A binder for the bacterial DUF2283 domain-containing protein faced a mixed chemical problem. The site combined exposed strands, bearing aromatic and aliphatic side chains, with loops rich in glutamate and aspartate. Covering the nonpolar surface meant approaching charged and polar groups that would otherwise be satisfied by water.

The target sequence was: MTIEYSKEADAIYVYFKEEFVAKSKEIEDGVVIDFDEKGQLIGIEVLDVSQRFSLSDIVNVNIENLPVEAVSK

The starting antibody Fv was: VH: EVQLLESGGGLVQPGGSLRLSCAVSGITFSKYWMNWVRQAPGKGLEWIGIIYGDGTTYYATWAKGRFTISRDNSKNTVYLQMNSLRAEDTAVYYCARINNFPGFRRRIDLWGQGTLVTVSS VL: DIQMTQSPSSVSASVGDRVTITCQSSPSISSKLLSWYQQKPGKAPKLLIYEASKLQSGVPSRFSGSGSGTDFTLTISSLQPEDFATYYCGGYDLRNRGYTFGGGTKVEIK

Folding the sequences together gives this model.
């Protein structure tokens, strides 16, 4: 999972996988979900990030209750 | 090889209608987003609108109400329906593919050769 | 909506000259969404530079792009005869989910 921030666009994009976007659905103003051809999640786009979050909220990522076996492979 | 081939241009009278076609080959058409862009003689490029893989459309403000973009994924074809044509609509009309990678990596990366529309009495 | 202003509208140059073309975006645009296009007379445009500074496959290294935010430049370090063309900046507008172009810059032989 990758989180990309653009100051110039005031936007973030959360990548769950690298695939061409077959379709997109705006679930609310400035929040878009991208899907592949099979309808599986690719990523989430959020606009107006500075109005929604502080920058410190974005740079700190916590993953709680992550299974050890999923990480260790 | 990916190809975009526009057709349907020609001479039309003011107030008339015309439908342009863009045949797409060499890709899985249904997942790509397609644009129409026009260029009047001696002028710059002017974006008309875009159609997403799922058929959702967005238009330049000046094009709303007169121009309609549609697609037929079974025929690998995108269309531009133009109504109430005026002399200022005289232009070469291009279809163009957006490379719709996720995130901020979207750009027009492929153009057709264009089809000329002339609106004249 | 994002508006793009190119300057100059035309430039006369000789083979071997360094040519610089500017594009100003209002409001700002992510450099990842800013592209440059080359169009020769009677031909369709072709993608030259994407993500403000990355060369499309097959584009000579004498072309370069730079800039971010509101100000972007295309530079041809040593103009060649095949480079006489019109150049456009263009970009995807995330907010309006559409595309826009600058007004173009014609590079002519002096």
């Amino acid at each position: 999972m990758t989180i990309e921030y653009s100051k110039e666009a005031d936007a973030i994009y959360v990548y769950f996988k690298e695939e061409f976007v077959a379709k997109s659905k705006e679930i609310e103003d400035g929040v878009v979900i991208d899907f592949d051809e099979k309808g599986q999640l690719i990523g989430i786009e959020v606009l107006d990030v500075s109005q929604r979050f502080s920058l410190s909220d974005i740079v700190n990522v916590n993953i709680e209750n992550l299974p050890v076996e999923a990480v260790s492979k | 090889e990916v190809q975009l081939l526009e057709s349907g241009g020609g001479l039309v009278q003011p107030g008339g209608s015309l439908r342009l076609s863009c045949a797409v080959s060499g890709i899985t058409f249904s997942k790509y987003w397609m644009n129409w862009v026009r260029q009047a003689p001696g002028k710059g490029l002017e974006w008309i609108g875009i159609i997403y893989g799922d058929g959702t459309t967005y238009y330049a403000t000046w094009a709303k109400g007169r121009f309609t973009i549609s697609r037929d994924n079974s025929k690998n074809t995108v269309y531009l329906q133009m109504n109430s044509l005026r002399a200022e609509d005289t232009a070469v009309y291009y279809c163009a593919r957006i490379n719709n990678f996720p995130g901020f990596r979207r750009r027009i990366d492929l153009w057709g050769q264009g089809t000329l529309v002339t609106v004249s009495s | 909506d994002i508006q793009m202003t190119q300057s100059p509208s035309s430039v006369s140059a000789s083979v071997g000259d360094r040519v610089t073309i500017t594009c100003q975006s209002s409001p700002s645009i992510s450099s990842k969404l800013l592209s440059w296009y080359q169009q020769k007379p009677g031909k369709a445009p072709k993608l030259l530079i994407y993500e403000a500074s990355k060369l499309q496959s097959g584009v000579p290294s004498r072309f370069s792009g730079s800039g971010s935010g509101t100000d972007f430049t295309l530079t041809i370090s040593s103009l060649q005869p095949e480079d006489f063309a019109t150049y456009y900046c263009g970009g995807y507008d995330l907010r309006n989910r559409g595309y826009t172009f600058g007004g173009g810059t014609k590079v002519e032989i002096k």

All structures and effects described here came from a predictive model, not from measurement, and may not reflect real binding. Residues are numbered sequentially along each chain, not by an antibody convention. Binder residues carry the label VH or VL, and the parent is the best design at each stage.

The first mutant carried VH G103D in CDR-H3, where the glycine lay just within reach of target Y13 and Y15. Predicted affinity for the target worsened. No reliable pose emerged, but a carboxylate may have been costly to bury beside these rings, or the loop may have needed glycine's flexibility.

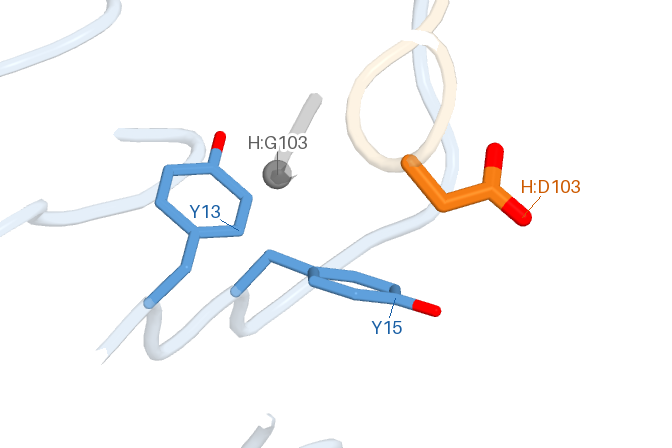
VH G103D is shown near target Y13 and Y15, with the old residue in gray, the new in orange and the target's residues in blue. These views use one predicted model apiece and draw its polar contacts as dashes; the discussion ignores those that don't recur across predictions.

The next mutant combined VH N100L, F101Y and F104W with VL L94A. VH N100 had hydrogen-bonded to the backbone of target V21, VH F101 had rested on target F20, and VH F104 had covered target E4, S6, A11, I12 and Y13. VL L94, in CDR-L3, had grazed target A9, A11, E45 and L47. The mutant was predicted to bind less well than the parent, and its placement was uncertain. Losing the asparagine amide or enlarging a well-fitted ring could each have contributed.

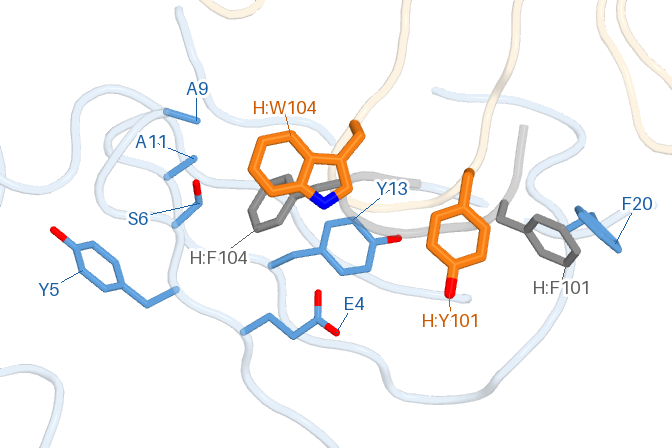
VH F104W and F101Y are shown with target residues including S6, A11, Y13 and F20.

VH P102H and R105S were then joined with VL S28D and L94P. The proline had nestled against target Y13, Y15, V21 and I42, the arginine had paired with target E18, and the serine had hydrogen-bonded to the backbone of target E8. The leucine had made only light contact. Together these replacements were predicted to disfavor binding. Without a dependable pose no single cause could be assigned, although removing a positive charge and adding a negative one plausibly suited this acidic surface poorly.

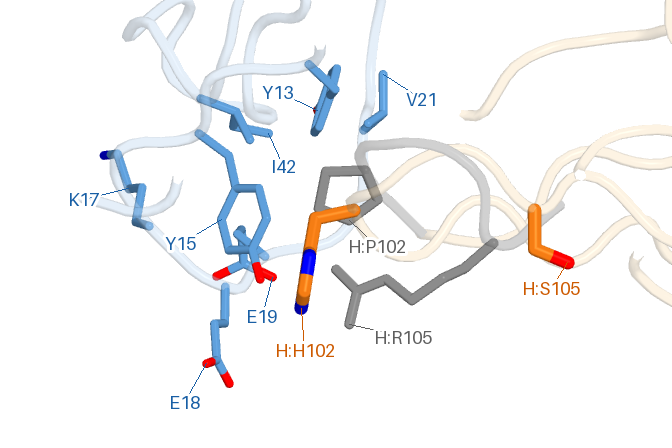
VH P102H and R105S are shown with target residues including Y13, Y15, E18 and I42.

Another mutant carried VH D54W, VH G103Y and VL L94H. The aspartate, in CDR-H2, had lain against target K23, while the other two residues had only brushed the target. In this binder, the combination reduced predicted binding. The complex could not be modelled with confidence, and any of the new rings might have crowded the interface.

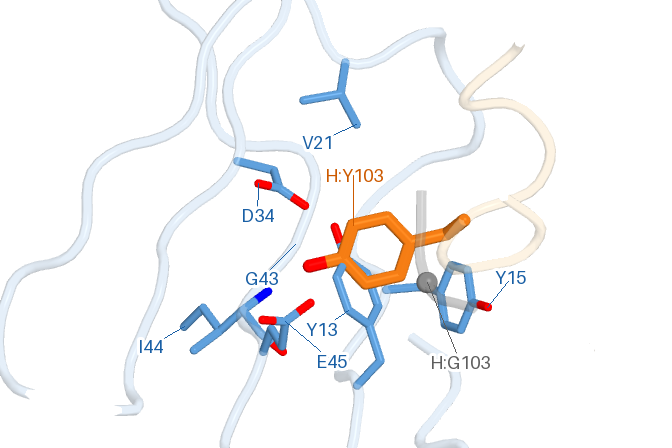
VH G103Y is overlaid on the parent's pose, near target residues including Y13, Y15 and D34.

VH D54H altered only the residue beside target K23. Computed affinity fell, again with no trustworthy pose. A carboxylate near a lysine offers electrostatic attraction, which a bulkier, largely neutral imidazole would probably have forfeited.

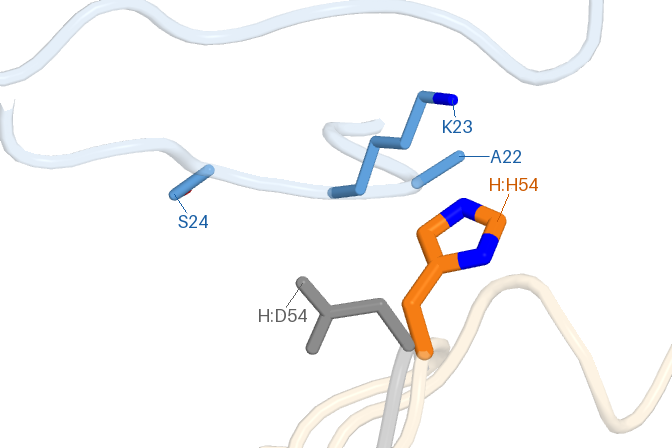
VH D54H is overlaid on the parent's pose beside target A22, K23 and S24.

VH Y32F removed the hydroxyl from a CDR-H1 ring that had leaned on target F20. The mutant was predicted to outperform the parent and took its place. The phenylalanine made no consistent target contact, although VH N100 now met target F20. The salt bridges from VH R106 to target D34 and from VL R97 to target E26 disappeared. These changes did not readily explain the gain.

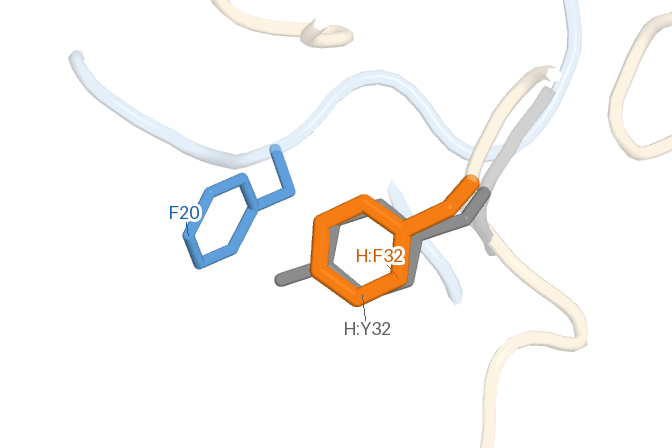
VH Y32F is shown beside target F20.

VH F104M replaced the ring spread over target E4, S6, A11, I12 and Y13. It was predicted to disfavor binding strongly, and no convincing pose remained. Methionine is also hydrophobic, so the flat, rigid shape of phenylalanine probably mattered. The earlier mutant containing tryptophan here was consistent with a demand for a particular fit.

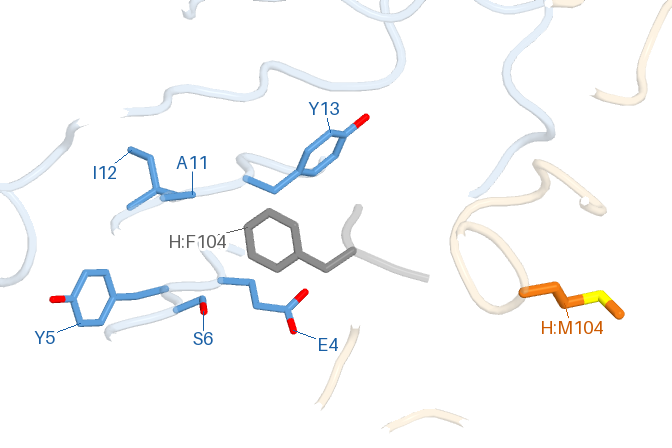
VH F104M is overlaid on the parent's pose with target E4, Y5, S6, A11, I12 and Y13.

VH P102S changed the proline seated among target Y13, Y15, V21 and I42. This replacement lowered predicted binding. Serine kept the tyrosine contacts and hydrogen-bonded to the backbone of target K17 and E19, including a main-chain bond that proline, lacking an NH, could not donate. VH F101 also reached target E18 and E19. However, the serine lost target V21 and I42, and VH N100 left target F20. The new bonds apparently did not repay the lost nonpolar packing and rigidity.

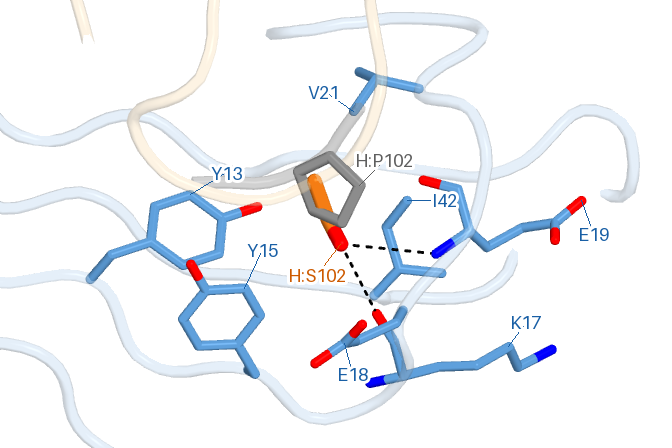
VH P102S is shown with target residues including Y13, Y15, K17, E19 and I42.

VL R97W replaced a CDR-L3 arginine that only skimmed target S24 and V32. Predicted affinity dropped sharply, and the pose became unreliable. Such sparse contacts did not account for so large an effect. The arginine may have supplied longer-range attraction to the acidic target, or the indole may have disturbed the loop.

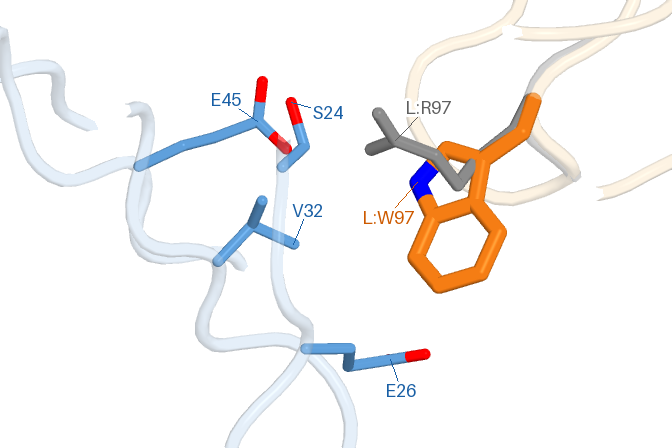
VL R97W is overlaid on the parent's pose near target S24, E26, V32 and E45.

The following mutant combined VH D54E and P102F with VL I29W and S30G. The VH residues had contacted target K23 and the patch around target Y13 and Y15, respectively. In CDR-L1, VL I29 had grazed target E8, and VL S30 target S6, E8 and A9. Predicted binding was about equal to that of the parent, which was retained. The glutamate stayed against target K23, and both VL positions remained peripheral. The phenylalanine kept the tyrosines, gave up target V21 and I42, reached target E18 and formed a main-chain bond with target E19. VH R105 switched from target E18 to E4. Gains and losses may have cancelled.

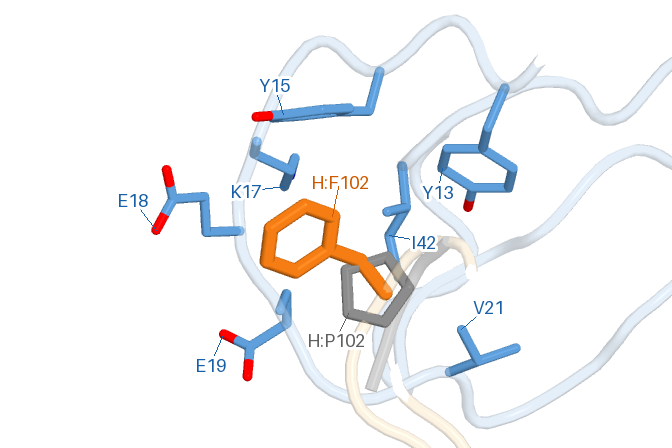
VH P102F is shown with target residues including Y13, Y15, E18 and E19.

VL S30A took the hydroxyl from the serine lying near target S6, E8 and A9. It was predicted to favor binding, and the mutant became the parent. Alanine made the same faint contacts, leaving the gain unexplained, though a methyl group may have been cheaper to shield from water than an unpaired hydroxyl.

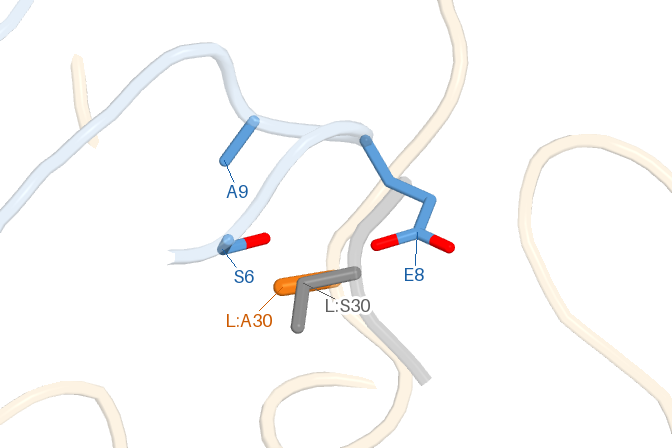
VL S30A is shown near target S6, E8 and A9.

Next came VH K31L and P102T with VL K32E. The lysines had formed salt bridges, VH K31 with target E37 and VL K32 with target E4, while the proline had contacted target Y13, Y15 and I42. This set boosted predicted binding and was carried forward. Threonine made the backbone hydrogen bonds to target K17 and E19 seen with serine, yet kept target I42, plausibly through its extra methyl group. The leucine lay on target F20 and E37, and the glutamate hydrogen-bonded to target S6 despite the nearby negative charge of target E8. Elsewhere, VH F32 met target F20 and VH W33 bonded to the backbone of target V21, while VH R105 released target E18. The threonine offered an appealing explanation, but it was never tested alone.

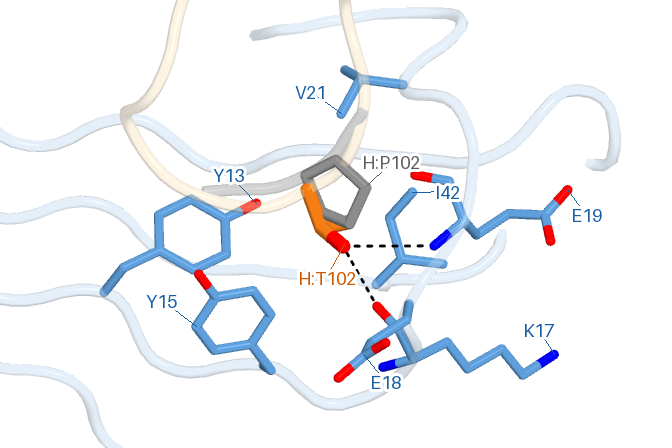
VH P102T is shown with target residues including Y13, Y15, K17, E19 and I42.

VH N100Y was combined with VL S31G and L94M. The asparagine had bonded to the backbone of target V21, the serine had bonded to target E8 through both backbone and side chain, and the leucine by now rested on target E45 and L47. Computed affinity declined. Methionine preserved the leucine's contacts, but tyrosine kept only the main-chain bond to target V21 while packing against it. Glycine lost hold of target E8, and neighboring VL A30 withdrew from target E8 and A9. The missing hydrogen bonds were the likeliest cause, though the replacements were not separated.

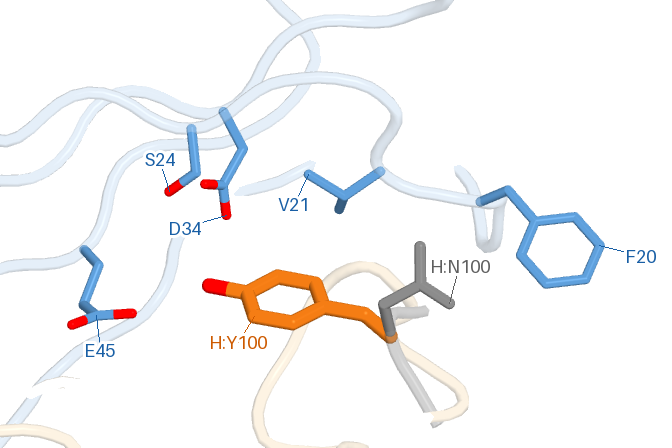
VH N100Y is shown with target residues including F20, V21 and S24.

VL E32I replaced the glutamate that bonded to target S6 and sat close to target E8. The mutant was predicted to be equivalent to the parent and was not kept. Isoleucine merely brushed target S6, while VH F104 regained target A11 and VL R97 paired with target E45. Relief of charge repulsion may have offset the lost hydrogen bond.

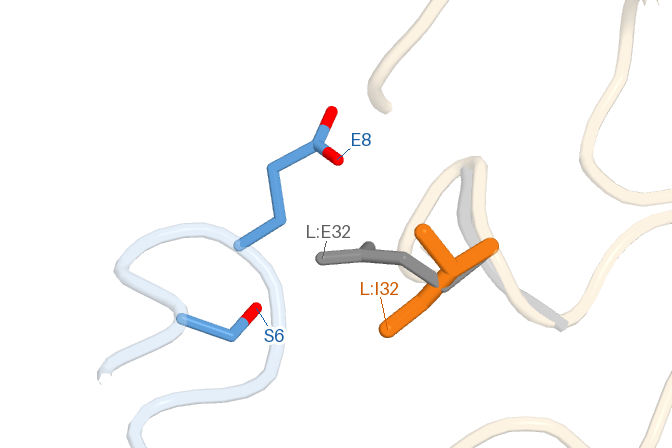
VL E32I is shown beside target S6 and E8.

VL E32I then reappeared with VH L31K, G53S and F101I. In the parent, VH L31 had lain on target F20 and E37, VH G53 had grazed target A22, and VH F101 had covered target E18, E19 and F20. The combination was predicted to favor binding and was adopted. The restored lysine kept the leucine's packing and added a salt bridge to target E37. The serine met target A22, and adjacent VH D54 formed a main-chain hydrogen bond to that residue. VH I101 retained target E19 and F20, while VL I32 remained marginal. Since VL E32I alone had been neutral, the VH replacements probably contributed, though none could be credited individually.

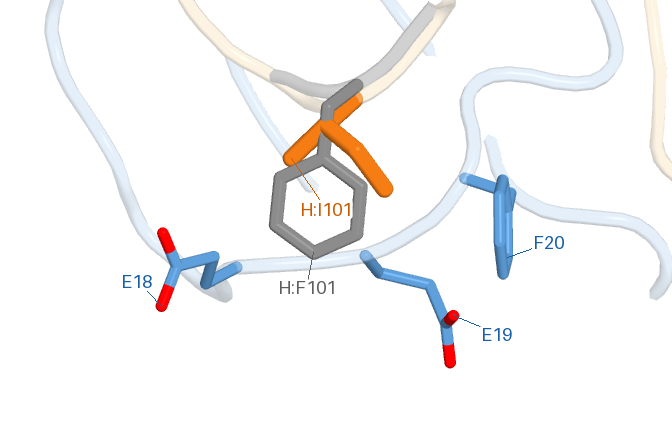
VH F101I is shown with target E18, E19 and F20.

This last mutant was the best overall, with a confidently modelled interface and much stronger predicted binding than the starting Fv. It retained VH Y32F, G53S, F101I and P102T, together with VL S30A and K32I.

Its sequence was: VH: EVQLLESGGGLVQPGGSLRLSCAVSGITFSKFWMNWVRQAPGKGLEWIGIIYSDGTTYYATWAKGRFTISRDNSKNTVYLQMNSLRAEDTAVYYCARINNITGFRRRIDLWGQGTLVTVSS VL: DIQMTQSPSSVSASVGDRVTITCQSSPSIASILLSWYQQKPGKAPKLLIYEASKLQSGVPSRFSGSGSGTDFTLTISSLQPEDFATYYCGGYDLRNRGYTFGGGTKVEIK

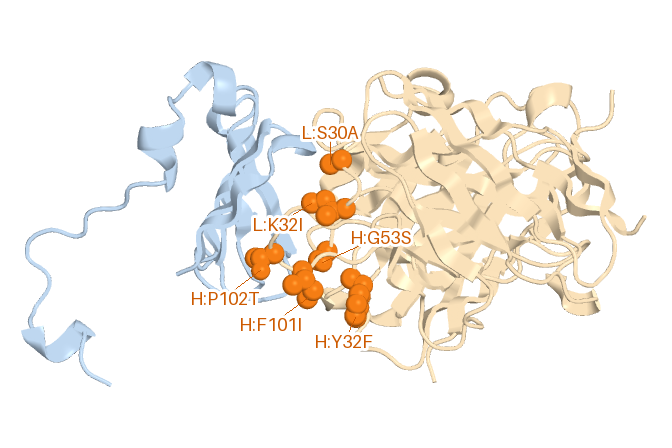
The final complex is shown with the target in pale blue, the binder in pale orange and the side chains that differ from the start as orange spheres.

The predictions favored an interface centered on CDR-H3. Phenylalanine at VH 104 covered the strands around target Y13, glycine was preferred at VH 103, and threonine at VH 102 combined packing on target Y13, Y15 and I42 with hydrogen bonds to the backbone of target K17 and E19. VH N100, W33 and D54 satisfied the backbone at target V21 and A22, while nonpolar VH F32 and I101 met target F20. At the rim, the favored design placed an acid at VH 54 beside target K23, alanine at VL 30, and a hydrogen-bonding serine at VL 31 beside target E8. VL L94 covered target E45 and L47, and basic VH K31, VH R105 and VL R95 faced target carboxylates, although not every salt bridge was needed. The changes the predictions argued against most were methionine at VH 104 and tryptophan at VL 97, followed by aspartate at VH 103, histidine at VH 54 and serine at VH 102.